The target was a neutral zinc metallopeptidase from Alphaproteobacteria.

Target sequence: MARKIANAPSTAEMEAMARTALDRLPGRFTAQMGEIVLLVEEWPDKALLEGFGIENPLGLTGVYEGLPLTERSIEHSGTMPDRIRLFRRPILDEWAERGNETLEHLVAHVVIHEVGHHFGLSDEDMHALEDMAG

Starting nanobody sequence: DVQLVESGGGLVQAGGSLRLSCAASGFTFNPYTMYWGRQAPGKGREWVSFIRWSGSLTAYASSVKGRFTISRDNAKNTLYLQMNNLKPEDTALYYCAKAYVNISVLSPDSWGQGTQVTVSS

Backbone model:
């Protein structure tokens, strides 16, 4: 059941949804991920939007920050954890527009999509991960 | 299987126009954000434009803003890119891609063969 916009989930509630989605990933991915810092922010910052060339902040729902697996070193893995940043207002805007999908499902897709792209997964692997989100 | 098939490319004089199409099959088109990307010879891929599933939000790379228009027809499972006032710098292989929500990176493995656009000076 979708929530009313006036009772939109807090950043803490959205973080819990995102953590649940991460916990559902197959063990082969979680073993490779190491420690992940999960952040829920209201809006993407200006520097991030400029880096992607996006003018409308509603156009960016999340990012994964970290070195690809192929570029990691022991030193980097030990000193700079990867981060998943979710942008609450853009996610809520997408959710409200869809109208008949749970926020948990939408958040799971954002998280899984960011993880999949970071690890350079094939279309088949991405499709399999997206199916698990449902 | 997910299939995204691009068409509508060709050779055009600078200042001319082309309309690209991307026919989608093997997945439910409606709930996906759709993207156009391109790759010029000897260069990396760059994003060009994206459109939210409903069409309510569009975005463009600065190099194409004001000249290109993205659109979609959810009843026909088709994505479009209208390219006007084409420049030699727009010469590239053009790809479409999908994502459930707007994402930070296009997946290289989610694009088809692409359609070649060549703009002569």
């Amino acid at each position: 059941m979708a929530r009313k916009i006036a009772n939109a989930p807090s950043t803490a509630e959205m973080e819990a949804m995102a953590r649940t989605a991460l916990d559902r990933l197959p063990g082969r991915f979680t073993a490779q991920m190491g420690e992940i810092v999960l952040l829920v922010e209201e809006w993407p910052d200006k520097a991030l939007l400029e880096g992607f060339g996006i003018e409308n902040p509603l156009g960016l729902t999340g990012v994964y920050e970290g070195l690809p697996l192929t570029e990691r070193s022991i030193e980097h893995s030990g000193t700079m954890p990867d981060r998943i940043r979710l942008f609450r207002r853009p996610i809520l805007d997408e959710w409200a527009e869809r109208g008949n999908e749970t926020l948990e499902h939408l958040v799971a897709h954002v998280v899984i999509h960011e993880v999949g792209h970071h690890f350079g997964l094939s279309d088949e692997d991405m499709h399999a991960l997206e199916d698990m989100a449902g | 299987d997910v299939q995204l098939v691009e068409s509508g490319g060709g050779l055009v004089q600078a200042g001319g126009s082309l309309r690209l199409s991307c026919a989608a099959s093997g997945f439910t088109f409606n709930p996906y954000t759709m993207y156009w990307g391109r790759q010029a010879p000897g260069k990396g891929r760059e994003w060009v434009s994206f459109i939210r599933w409903s069409g309510s939000l569009t975005a463009y790379a600065s190099s194409v803003k004001g000249r290109f228009t993205i659109s979609r027809d959810n009843a026909k499972n088709t994505l479009y890119l209208q390219m006007n006032n084409l420049k030699p710098e727009d010469t590239a292989l053009y790809y479409c891609a999908k994502a459930y929500v707007n994402i930070s990176v296009l997946s290289p493995d989610s694009w088809g063969q692409g359609t070649q656009v060549t703009v002569s000076s």

All structures and effects on binding here are a prediction model's presumably reasonable guesses, not measurements.

The first candidate carried p.Tyr100Pro in the binder's CDR3 loop. The tyrosine had rested against target Arg98, Glu101, His105, Leu106 and His109, hydrogen-bonding to Glu101 and, through its backbone, to Arg98. It ranked worse than the start. No reliable complex emerged, perhaps because proline cannot cover that surface and constrains the backbone.

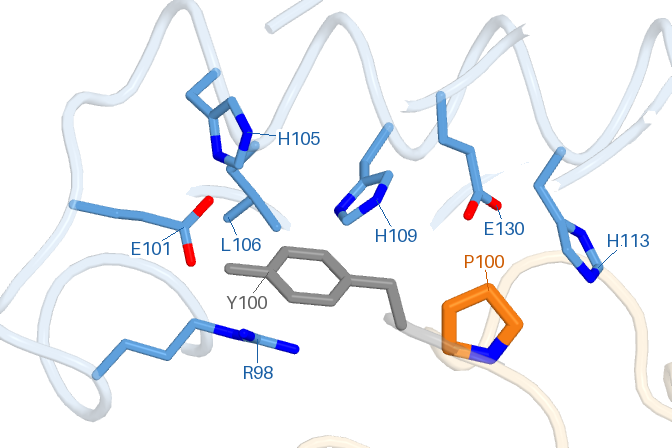
The p.Tyr100Pro site, with the old side chain gray, the new one orange, and target residues including Arg98 and Glu101 blue. Throughout, dashed lines are the polar contacts of just the one model drawn; only those that persist from model to model count as bonds in the text.

Next, p.Pro31Lys in CDR1 accompanied p.Asn102Val in CDR3. Pro31 had made a backbone hydrogen bond to target Arg98, while Asn102 bonded to target Gly59 and Thr61. Predicted affinity was essentially unchanged, and the start was retained. Lys31 kept the backbone bond, and Val102 held Thr61 while packing against Gly59, apparently an even trade.

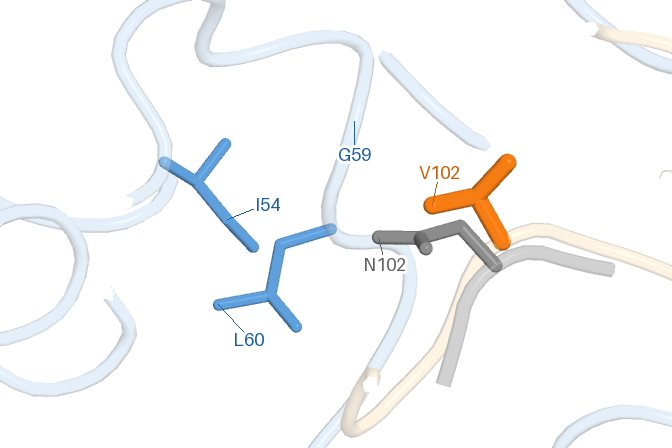
The p.Asn102Val site beside target Ile54, Gly59 and Leu60.

The CDR3 pair p.Tyr100Glu and p.Leu106Gln replaced the tyrosine lying against the target's helices and a leucine with no stable partner. The predicted loss was large, and the binder could not be placed confidently. Glutamate probably sacrificed ring packing and repelled target Glu101, though the glutamine may have contributed.

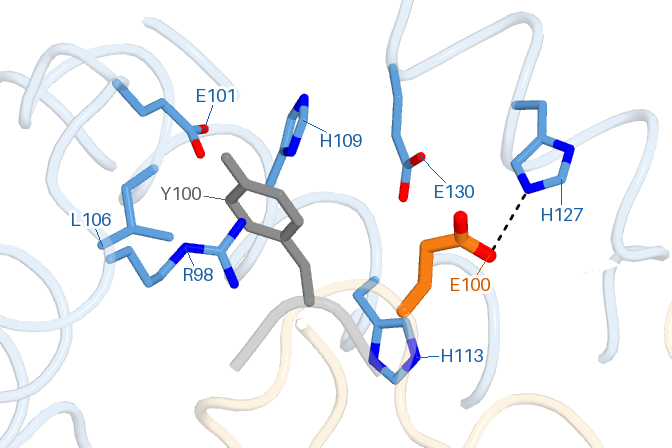
The p.Tyr100Glu site with target Arg98, Glu101 and His109.

With p.Asn102Gly and p.Ser107Ala, CDR3 was trimmed where it had met target Gly59, Thr61 and His117. This candidate ranked worse and gave no trustworthy pose. Glycine may have loosened the loop, or the serine hydroxyl may have mattered.

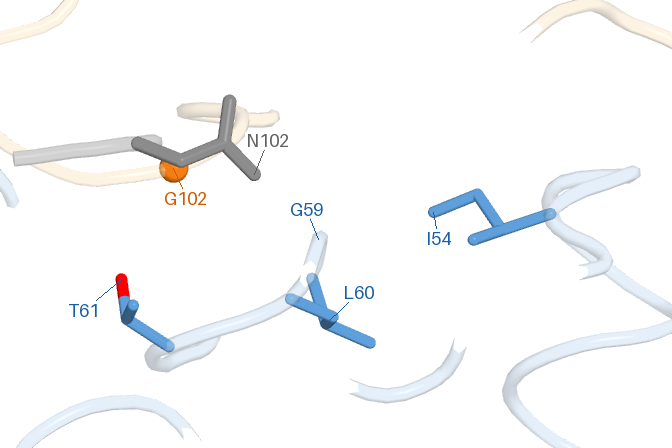
The p.Asn102Gly site near target Gly59 and Thr61.

Another candidate combined p.Arg52Asn in CDR2 with p.Ile103Leu in CDR3. The arginine had formed salt bridges with target Asp93, Glu94 and Glu97, and the isoleucine had touched target His113. Predicted affinity was far lower, with the binding mode uncertain. Removing the positive charge facing that acidic helix seemed the likelier cause, although neither substitution was tested alone.

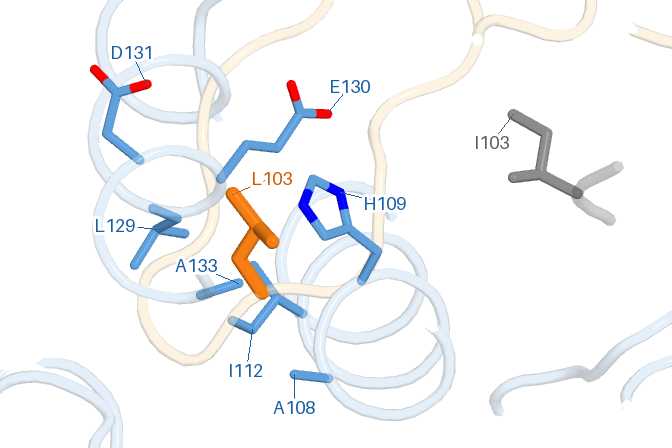
The p.Ile103Leu variant laid onto the earlier design's pose, with target His109, Ile112 and Glu130.

Then p.Val101Trp was paired with p.Asn102Gly. Val101 had nestled among target Glu94, Leu106 and Val110, next to the asparagine's bonds to Gly59 and Thr61. The pair was expected to hurt. No dependable structure resulted; tryptophan may have been too bulky, but the glycine was also suspect.

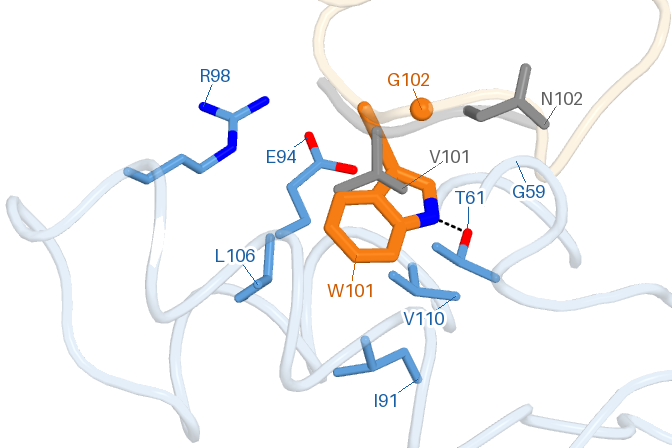
The p.Val101Trp and p.Asn102Gly sites amid target Gly59, Glu94, Leu106 and Val110.

The substitution p.Ser110Thr altered a CDR3 residue that only grazed target Asp123. The ranking hardly moved, so the start remained the best design so far. Threonine gained a hydrogen bond to Asp123, perhaps worth little in competition with water.

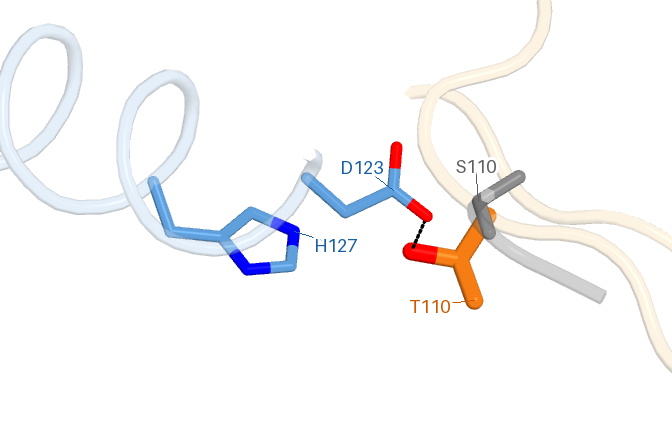
The p.Ser110Thr site with target Asp123 and His127.

In p.Ser54Met and p.Ser104Phe, small polar residues became large hydrophobic ones. Ser54 in CDR2 had hydrogen-bonded to target Glu97; Ser104 in CDR3 had bonded to target Glu114 and touched Phe52 and Val63. The result was a predicted loss, without a convincing pose. Lost hydrogen bonds or crowding could have been responsible.

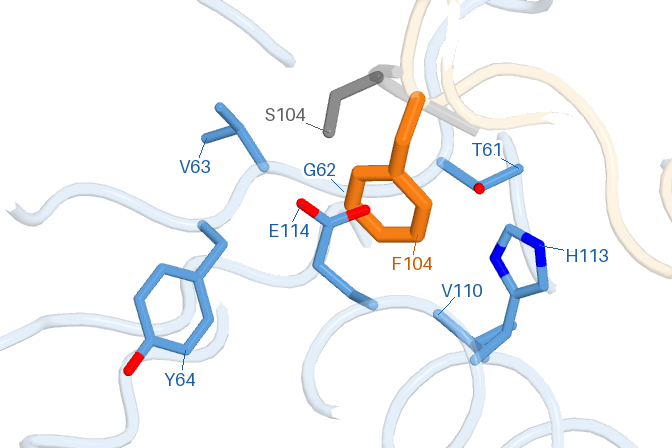
The p.Ser104Phe site near target Val63, His113 and Glu114.

The next candidate introduced p.Asn102Thr, at the contact with target Gly59 and Thr61, and p.Leu106Asp, where the binder had no lasting contact. It ranked better and became the best design so far. Thr102 packed against Gly59, kept the backbone bond to Thr61 and added hydrogen bonds to target Glu94, while the Asp106 backbone bonded to target His117. Threonine's methyl and hydroxyl plausibly suited this mixed surface, but either substitution could have supplied the gain.

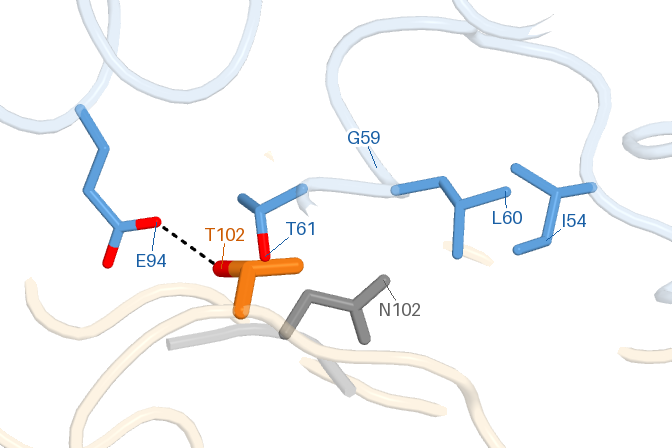
The p.Asn102Thr site with target Gly59, Thr61 and Glu94.

On that background came p.Leu57Arg in CDR2 and p.Val105Leu in CDR3. Leu57 had lain against target Asn56 and Leu58, and Val105 against target Phe52 and Ile54. Predicted affinity fell. Arg57 instead reached target Glu97 and formed a salt bridge with Asp93, while Leu105 found no consistent partner. The new charge pair apparently could not repay the lost packing.

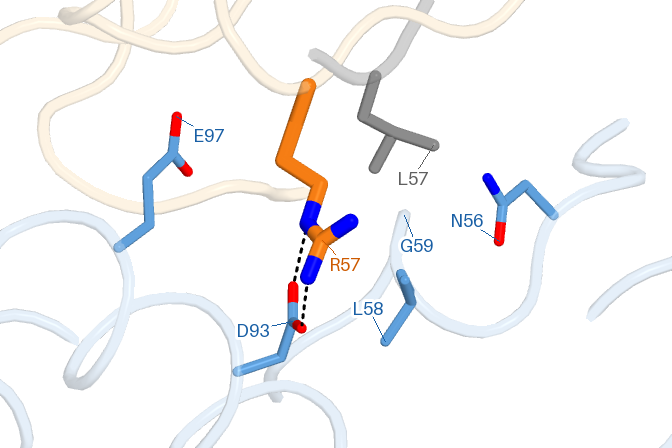
The p.Leu57Arg site with target Asn56, Leu58, Asp93 and Glu97.

The substitution p.Pro31Lys then returned alone, at the backbone contact with target Arg98. It brought a predicted gain and was carried forward. Lysine preserved that bond and added a salt bridge to target Glu101, suggesting that positive charge suited this edge. That bridge had not appeared in the earlier pairing with Val102, so the benefit may have depended on context.

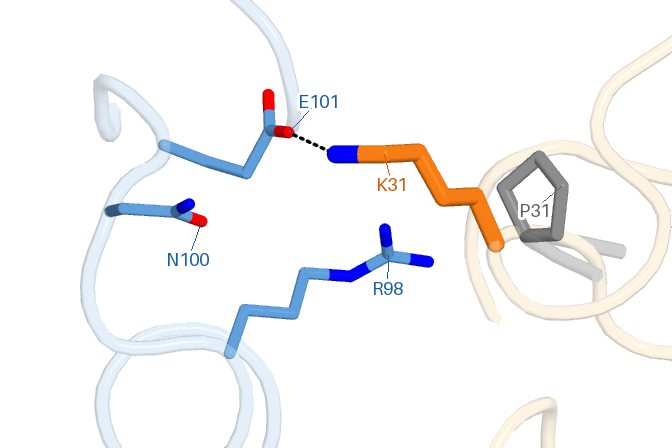
The p.Pro31Lys site beside target Arg98, Asn100 and Glu101.

Next came p.Trp53His in CDR2 and p.Asp109Val in CDR3. The tryptophan had leaned on target Glu97 and Arg98; the aspartate had touched target Met126, close to the like charges of Asp123 and Glu130. Predicted affinity was higher, making this the best design so far. His53 retained the Glu97 contact, and Val109 packed against Asp123. Relief of repulsion was a likely reason, though histidine's share was unknown and binder Asp106 now sat near the acidic target Glu114.

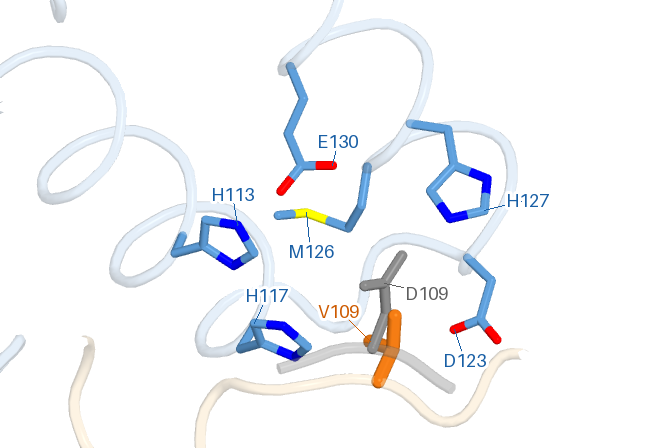
The p.Asp109Val site with target Asp123, Met126 and Glu130.

With p.Ser107Gly, the binder gave up a side chain that touched target His113 and His117 and hydrogen-bonded to Glu114. The candidate ranked worse. Glycine offered only a backbone bond to His117, and binder Ser104, Val109 and Trp111 also lost contacts, suggesting that serine had steadied the loop.

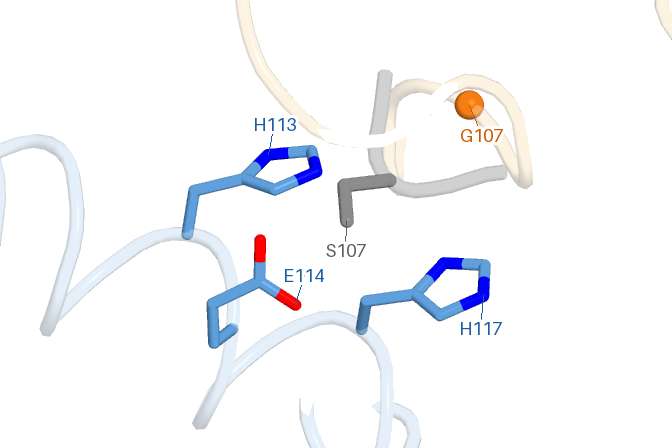
The p.Ser107Gly site facing target His113, Glu114 and His117.

The pair p.Lys31Gln and p.Thr102Ile changed the residue bonded to target Arg98 and the one spanning target Gly59, Thr61 and Glu94. A large predicted loss followed. Their backbone bonds and the Gly59 packing survived, but the side-chain bond to Glu94 vanished, as did packing by binder Val109 and Trp111. Both the missing hydroxyl and the missing charge may have mattered.

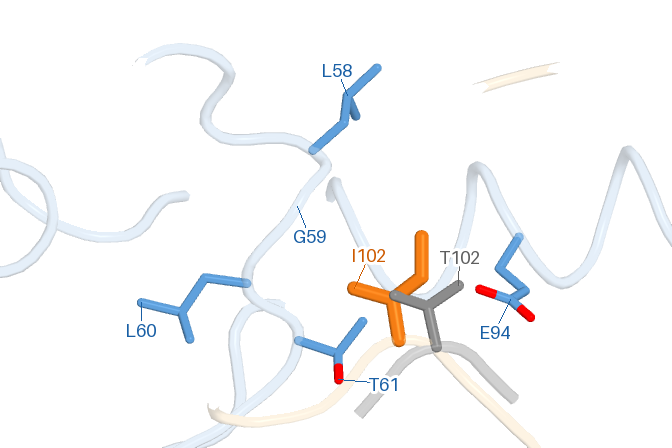
The p.Thr102Ile site with target Gly59, Thr61 and Glu94.

The substitution p.Tyr100Lys exchanged the ring lying across target Arg98, Glu101, His105, Leu106 and His109 for a flexible, positive chain. It ranked far worse, and no pose was credible. Although lysine could in principle pair with Glu101, charge seemed a poor replacement for a broad aromatic face.

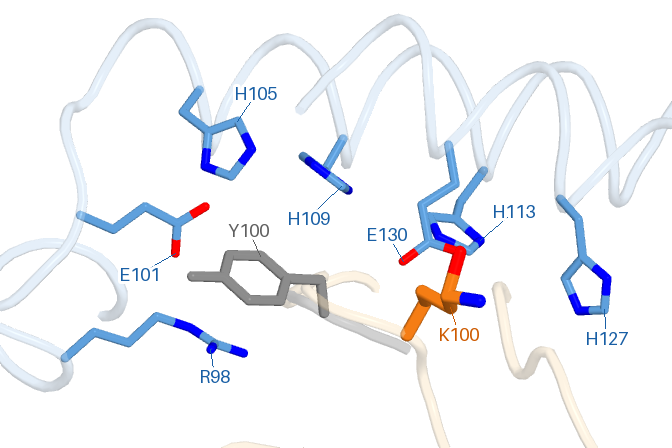
The p.Tyr100Lys site among target Arg98, Glu101, His105 and His109.

Another candidate joined p.Ser107Asn with p.Val109Asp, where serine had engaged target His113, Glu114 and His117 and valine had touched target Asp123. Together they were expected to hurt. Asn107 still reached both histidines, but neither it nor binder Ser104 bonded to Glu114, and Asp109 lay near target Glu130. Lost hydrogen bonds and renewed repulsion were both plausible causes.

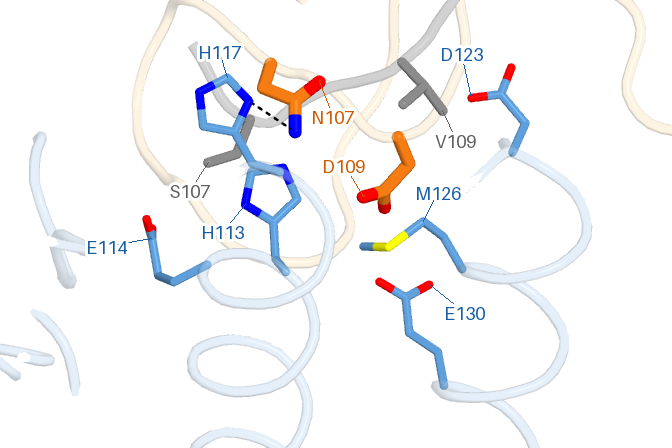
The p.Val109Asp and p.Ser107Asn sites with target Glu114, His117, Asp123 and Glu130.

The CDR1 substitution p.Thr33Ser came with p.Thr102Leu. Thr33 had only brushed target Glu94, whereas Thr102 had bonded to it and contacted target Gly59 and Thr61. Predicted affinity dropped sharply. Ser33 stayed marginal, while Leu102 kept Thr61 but shifted its packing to target Leu60 and lost the Glu94 bonds. That pointed to position 102, without isolating it.

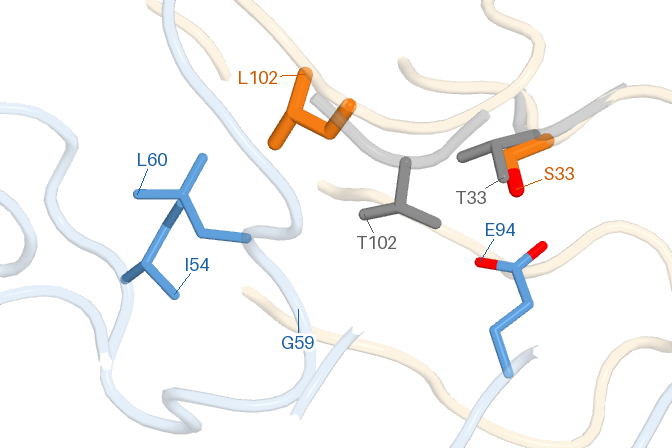
The p.Thr102Leu and p.Thr33Ser sites near target Gly59, Leu60 and Glu94, with the old binder laid onto the new pose.

The best design overall carried p.Pro31Lys, p.Trp53His, p.Asn102Thr, p.Leu106Asp and p.Asp109Val. It ranked far better than the start, and its interface was modelled with confidence.

Final sequence: DVQLVESGGGLVQAGGSLRLSCAASGFTFNKYTMYWGRQAPGKGREWVSFIRHSGSLTAYASSVKGRFTISRDNAKNTLYLQMNNLKPEDTALYYCAKAYVTISVDSPVSWGQGTQVTVSS

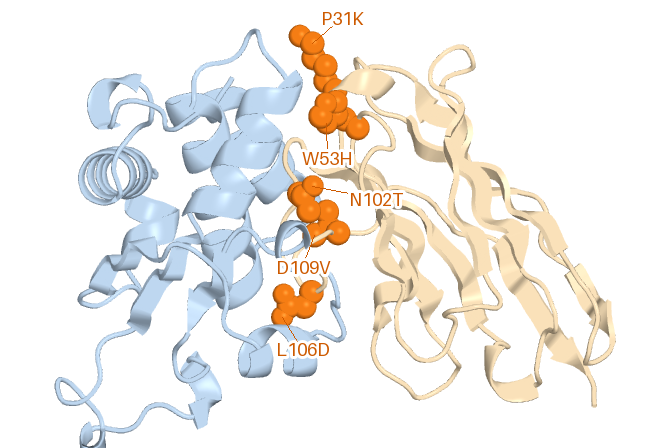
The whole final complex, with the target pale blue, the binder pale orange and side chains that differ from the start as orange spheres.

The predictions favored a binder whose CDR3 offered an aromatic Tyr100, a compact hydrophobic Val101, and small hydroxyl-bearing residues at 102, 104 and 107 to bond with target Glu94 and Glu114. They also favored Arg52 and Ser54 facing the target's acidic helix, lysine at 31, modest hydrophobic side chains at 57 and 105, and an uncharged residue at 109. Single substitutions supported the preferences at 31, 100 and 107; the rest were inferred from pairs. The changes to avoid, by these predictions, were removing the ring at 100 or the charge at 52, placing glycine at 102 or 107, putting large hydrophobic residues at 101, 102 or 104, and setting a negative charge at 109 beside target Asp123 and Glu130.